User: What chemical problem does this site on the 2Fe-2S Rieske-type ferredoxin from Methanocella pose for a 70-residue minibinder?
Target: MVYTKVAKTADIQPGTIKGFVIDGKKIAVANVDGQFFSIEDSCPHQKQPLSQGMMMGNVVMCLYHGYRVDLTTGESLNTANERVKTYPAKVEGDDILIDV
Starting binder: QNIHSPAYYREVLKFLEEYTVRENEMLLRFAKRKYRENKEYREAYLVIVEIIEGYLEELYRTGLYSYYNQ

Predicted complex (target, then binder):
Amino acid sequence: MVYTKVAKTADIQPGTIKGFVIDGKKIAVANVDGQFFSIEDSCPHQKQPLSQGMMMGNVVMCLYHGYRVDLTTGESLNTANERVKTYPAKVEGDDILIDV
Amino acid sequence: QNIHSPAYYREVLKFLEEYTVRENEMLLRFAKRKYRENKEYREAYLVIVEIIEGYLEELYRTGLYSYYNQ
Repeated sequence: MVYTKVAKTADIQPGTIKGFVIDGKKIAVANVDGQFFSIEDSCPHQKQPLSQGMMMGNVVMCLYHGYRVDLTTGESLNTANERVKTYPAKVEGDDILIDV
Repeated sequence: QNIHSPAYYREVLKFLEEYTVRENEMLLRFAKRKYRENKEYREAYLVIVEIIEGYLEELYRTGLYSYYNQ
């Protein structure tokens, strides 16, 4: 378990999602009503980043396929038993930390 | 990946239908901003703008907006 600082809390406003590359991994970090969640930043077909899609509430929709993911669990809303990898996230002071 | 296909259109509608008219108006403003400011994804956001605009216009025209204003 190794937490890496990725951003300040102010850098990701509520209702927004932002993409990062950490140790060669594409990671999306979302602020869902003041809580931070982090998922693999790749549509299941690995063509487009989820961080560039449409976010509302706890859901993000992939821009090119309409694939929908629950940001809090990584679960697909399109396909049963599919999920996107999630990474533990926590806040220390003003820092967002991700266990990649 | 075919943003002009009927299948894509249906998946975008499934997303919009989960939210209120107000929330979809917020999504429309977001999509228009991305279209204006982001060259890499501009074509896809234009399609999304058109889908959201058509969806909202139909709700306004048919009077269904009060049902979706939750």

Model: The binder must cover greasy side chains while accommodating the polar groups among them. The target's strands display M54, M56, V59 and M61 along with charged R68, and a loop presents L63, Y64 and H65. All structures and outcomes here come from prediction, not measurement.

User: Does Y19F in the binder leave binding unchanged?

Model: Yes, predicted binding is about the same. This loop residue still rests on target M56 but loses its hydrogen bond to that backbone, so the hydroxyl seems dispensable. The starting binder remains the working design.

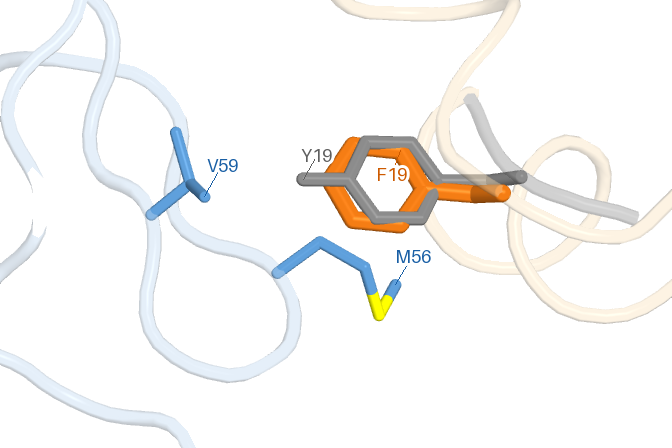
Y19F beside target M56 and V59, with the old side chain gray, the new one orange and target residues blue. These views use one predicted model apiece and draw its polar contacts as dashes; the discussion ignores those that don't recur across predictions.

User: After Y8M+F15K+Y19F+L27I, how well does it bind?

Model: Probably far less well, and no reliable pose emerges. Binder Y8 had hydrogen-bonded to the target's L63 backbone, F15 covered target M54, V59, M61 and R68, and L27 met target M54 and M56. Lysine plausibly suits that greasy, partly positive patch poorly, though no change can be singled out.

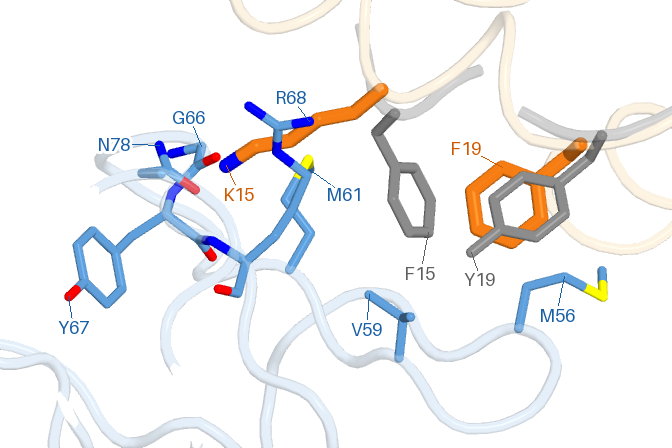
F15K and Y19F laid onto the earlier pose, near target M56, V59, M61 and R68.

User: Assess whether E40I is likely to gain or lose affinity.

Model: Likely neither. Glutamate and isoleucine both only graze target Y64 from this binder loop, leaving little surface to bury. The change is not kept.

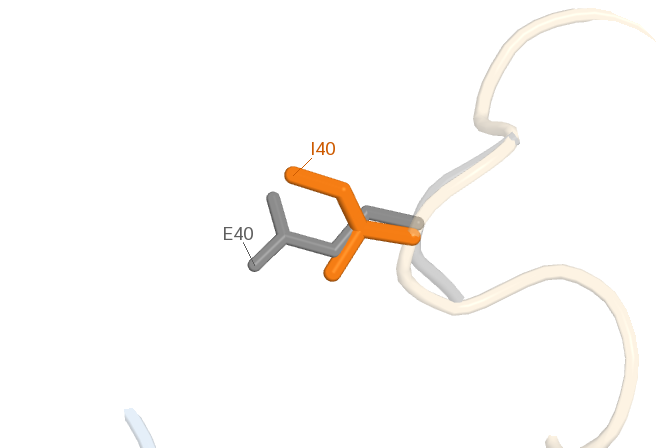
E40I, with no target residue close enough to draw.

User: Does E11P leave binding unchanged?

Model: No, predicted binding falls sharply. Proline still touches target G66 but gives up the salt bridge to target R68 and the hydrogen bond to N78. It may also distort the binder's first helix, so the lost bonds need not be the cause.

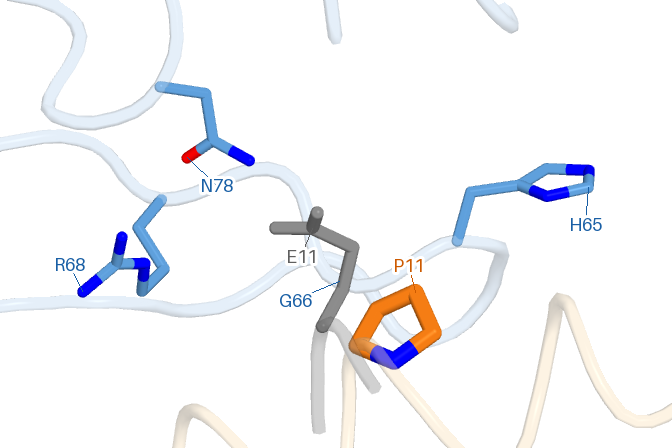
E11P near target H65, G66, R68 and N78.

User: How well does the binder do after E23Y+Y45L?

Model: Probably much worse, with no dependable pose. Binder E23 lay against target M56, while Y45, in the third helix, covered target M54 and L63 and hydrogen-bonded to the Q52 and G53 backbone. Leucine lacks that reach and hydroxyl, but either change could be responsible.

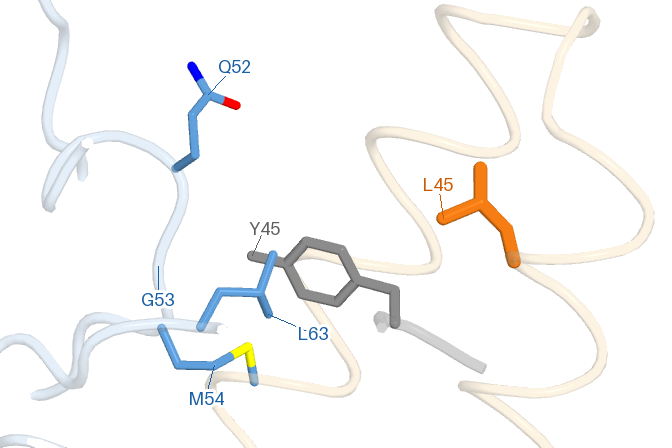
Y45L laid onto the earlier pose, with target Q52, G53, M54 and L63.

User: Is Y8E likely to gain or lose affinity?

Model: Affinity probably holds. This first-helix position loses its contact with target Y64 and its bond to the L63 backbone, but glutamate hydrogen-bonds to target H65, which may compensate. The working design keeps tyrosine.

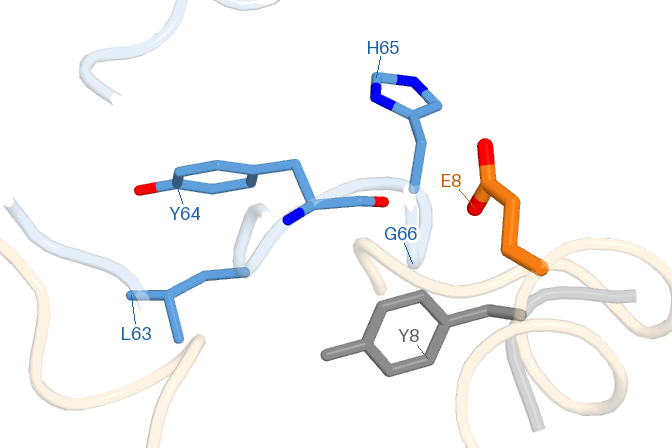
Y8E beside target L63, Y64, H65 and G66.

User: Does Y19F+Y41H leave binding unchanged?

Model: No, predicted binding goes up, and this becomes the working design. In its binder loop, histidine keeps tyrosine's contacts with target Q52, L63 and Y64 and adds a hydrogen bond to Y64. Since Y19F alone is neutral, the gain probably comes from H41, a smaller ring with hydrogen-bonding nitrogens.

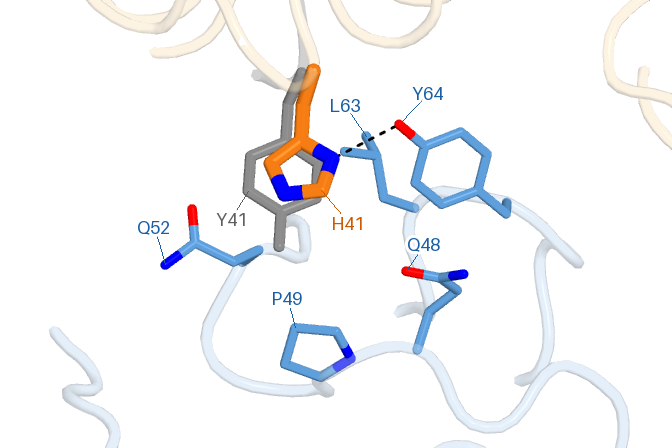
Y41H among target Q48, P49, Q52, L63 and Y64.

User: After Q1N+E18S+L27Y+E40D, how well does it bind?

Model: Probably far less well. Binder N1 gains a hydrogen bond with target H65, and Y27 with the target's M54 and M55 backbone. However, position 18 loses a salt bridge to target R68, D40 makes no lasting contact, and binder F30 and A31 leave target M54. The bulky tyrosine may displace its second-helix neighbors, though that is not isolated.

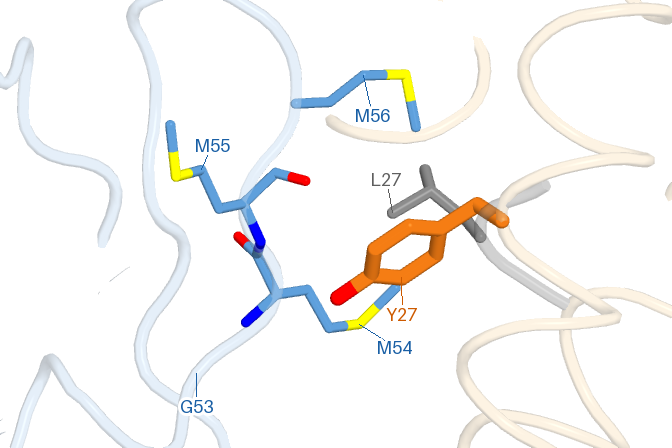
L27Y against target G53, M54, M55 and M56.

User: Assess whether M26L gains or loses affinity.

Model: Likely neither. Both hydrophobic side chains merely brush target M56 from the second helix, so the working design stays as it is.

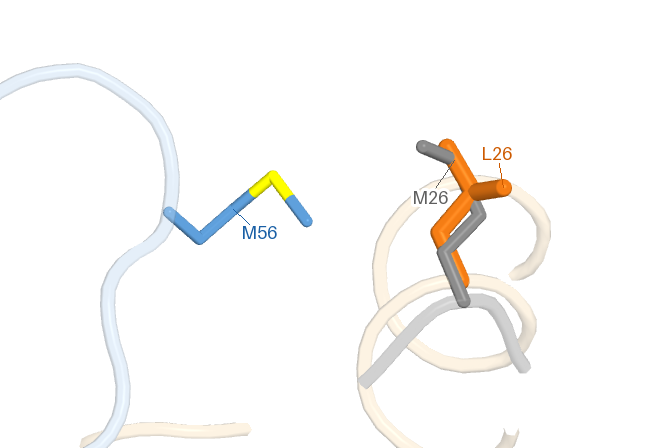
M26L near target M56.

User: Does F15K+E18W+K34A+Y45L leave binding unchanged?

Model: No, predicted binding drops steeply, and the model finds no convincing pose. The binder gives up the F15 and Y45 rings that flank target M54, E18's pairing with target R68, and K34's light touch on target Q52. F15K and Y45L each appear in an earlier collapse, which makes them suspects without separating their effects.

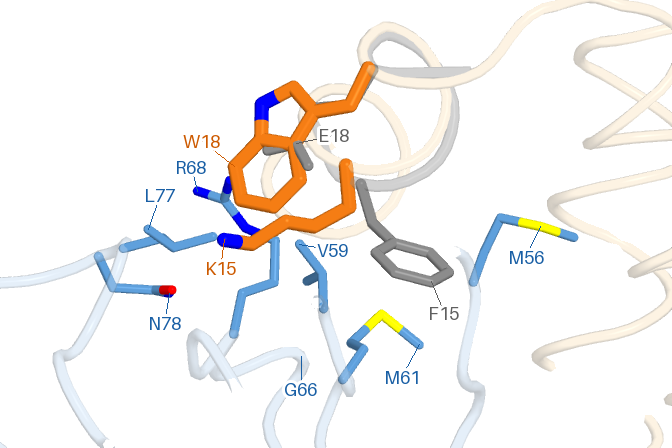
F15K and E18W laid onto the earlier pose, near target V59, M61, R68 and L77.

User: After L27V+K34T, how well does it bind?

Model: Probably much less well. Valine still meets target M54 and M56, but threonine no longer reaches target Q52, and binder A31 loses target M54. These small differences hardly explain the drop. Both new residues are beta-branched and might weaken the second helix.

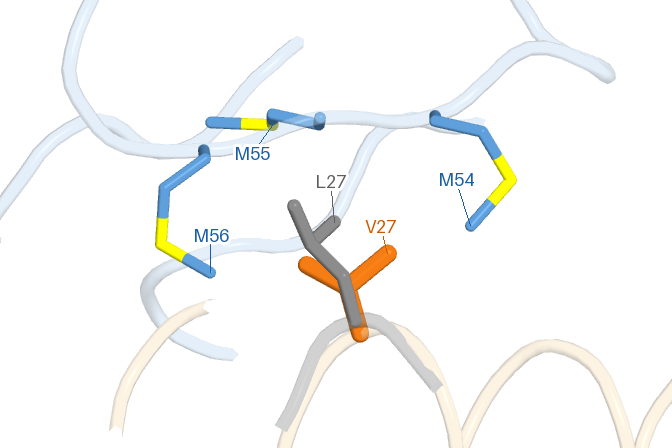
L27V beside target M54, M55 and M56.

User: Is F15Y+L27I+F30H+N38L likely to gain or lose affinity?

Model: Affinity probably holds, although the pose shifts. Binder Y15 moves toward target H65 and hydrogen-bonds to the L63 backbone, I27 meets target M54, M61 and L63, and H30 bonds to the target's Q52 and G53 backbone. In exchange, binder position 38 loses its bond to target Q52, and E11 its salt bridge to target R68. The trade appears even and is not kept.

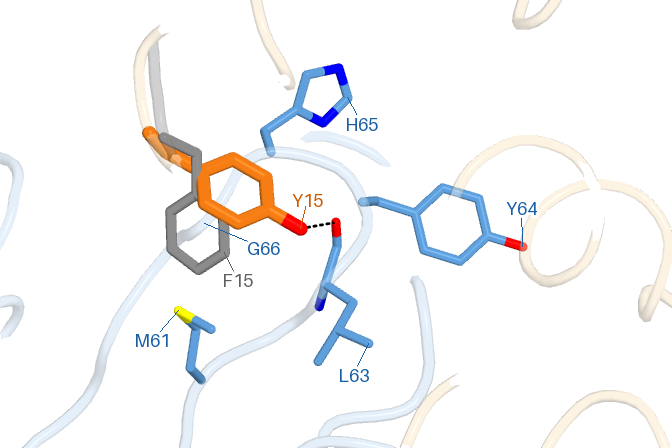
F15Y, with the old binder laid onto the new pose, near target M61, L63, H65 and G66.

User: Does K34I leave binding unchanged?

Model: No, predicted binding is far weaker. Lysine only grazes target Q52 in the working design and isoleucine makes no lasting contact, so contacts explain little. Designs with alanine or threonine here also fare badly, suggesting that this second-helix site prefers a long, charged side chain.

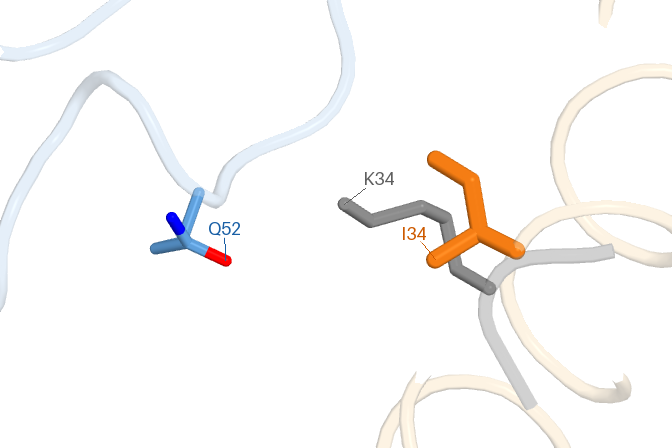
K34I near target Q52.

User: After F30Q, how well does it bind?

Model: Probably better, and the working design adopts it. From the second helix, glutamine still lies against target M54, and it adds a hydrogen bond to the M55 backbone. Its amide likely satisfies a strand backbone group that phenylalanine cannot.

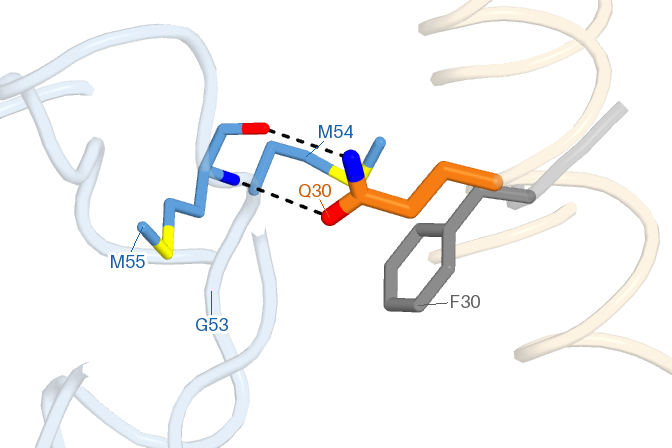
F30Q alongside target G53, M54 and M55.

User: Assess whether E11R+E18L+Y35A+Y67P gains or loses affinity.

Model: It is likely to gain, and all four changes are carried forward. Binder position 11 trades its bonds to target R68 and N78 for packing on H65 and a hydrogen bond to that residue's backbone. L18 finds target V59, where glutamate by now had no stable contact. Binder positions 35 and 67 stay off the interface. The credit cannot be divided, but the R68 salt bridge appears replaceable.

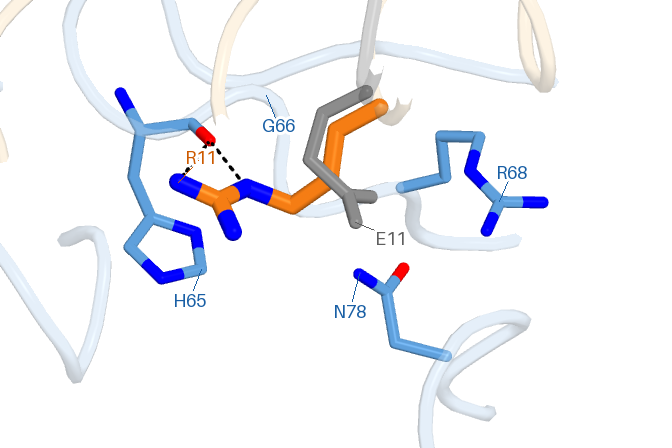
E11R near target H65, G66, R68 and N78.

User: Does I3L+Y8F+F15H+I48N leave binding unchanged?

Model: No, predicted binding falls a long way. Binder L3 still touches target Y64, but F8 loses the bond to the target's L63 backbone. H15 and N48 gain backbone bonds to target M54 and L63 respectively, while binder Q30 slips off M54. Polar groups in these greasy positions may cost more than their bonds repay, though no single cause is established.

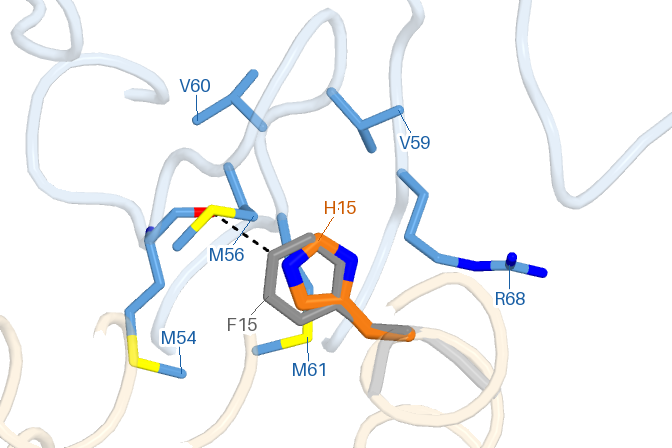
F15H among target M54, M56, V59, M61 and R68.

User: After V12K+M26L, how well does it bind?

Model: Probably far less well. Position 12 in the first helix loses target M61, and binder Y8, R11 and L18 also shed contacts. L26 still just brushes target M56. M26L was neutral earlier, so the likely cause is a long, charged side chain replacing a small hydrophobic one.

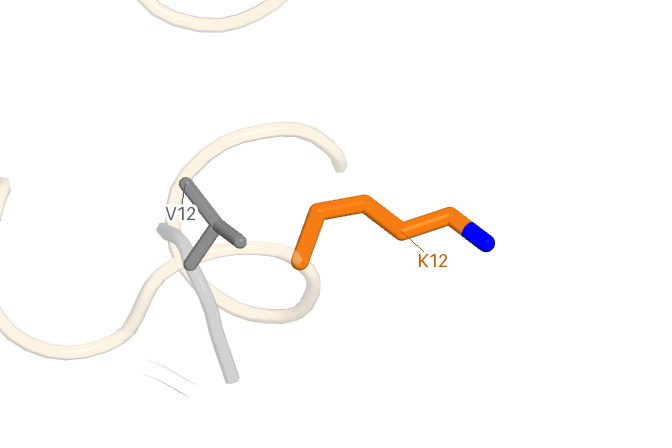
V12K, with the old binder laid onto the new pose and no target residue close enough to draw.

User: Which design is best overall?

Model: The one carrying E11R+E18L+Y19F+F30Q+Y35A+Y41H+Y67P. It is predicted to bind far better than the start, with a confidently modelled interface.
Final binder: QNIHSPAYYRRVLKFLELFTVRENEMLLRQAKRKARENKEHREAYLVIVEIIEGYLEELYRTGLYSPYNQ

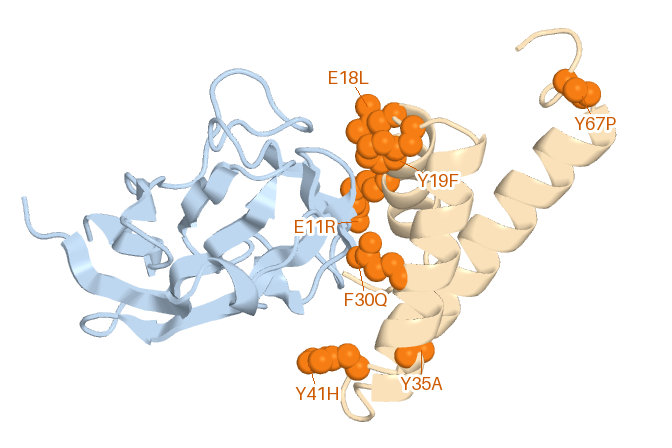
The final complex, with the target pale blue, the binder pale orange and changed side chains as orange spheres.

User: What does this target want from a binder?

Model: The predictions favor hydrophobic cover over the target's methionine-rich strands: an aromatic ring at binder position 15, small V12 against target M61, and L18, F19, L27 and I48 around them. Binder Y45 spans target M54 and L63 while bonding to the Q52 backbone. At the margins, they favor hydrogen-bonding side chains that also pack: Q30 at the target's M55 backbone, H41 at target Y64, and Y8 and R11 along the target's L63 to H65 loop. Binder K34 is worth keeping despite its slight contact.

They disfavor proline at binder position 11, isoleucine at 34 and probably lysine at 12. On less direct evidence, they also disfavor lysine or histidine at 15, valine or tyrosine at 27, and leucine at 45. New hydrogen bonds look most useful when the surrounding packing survives.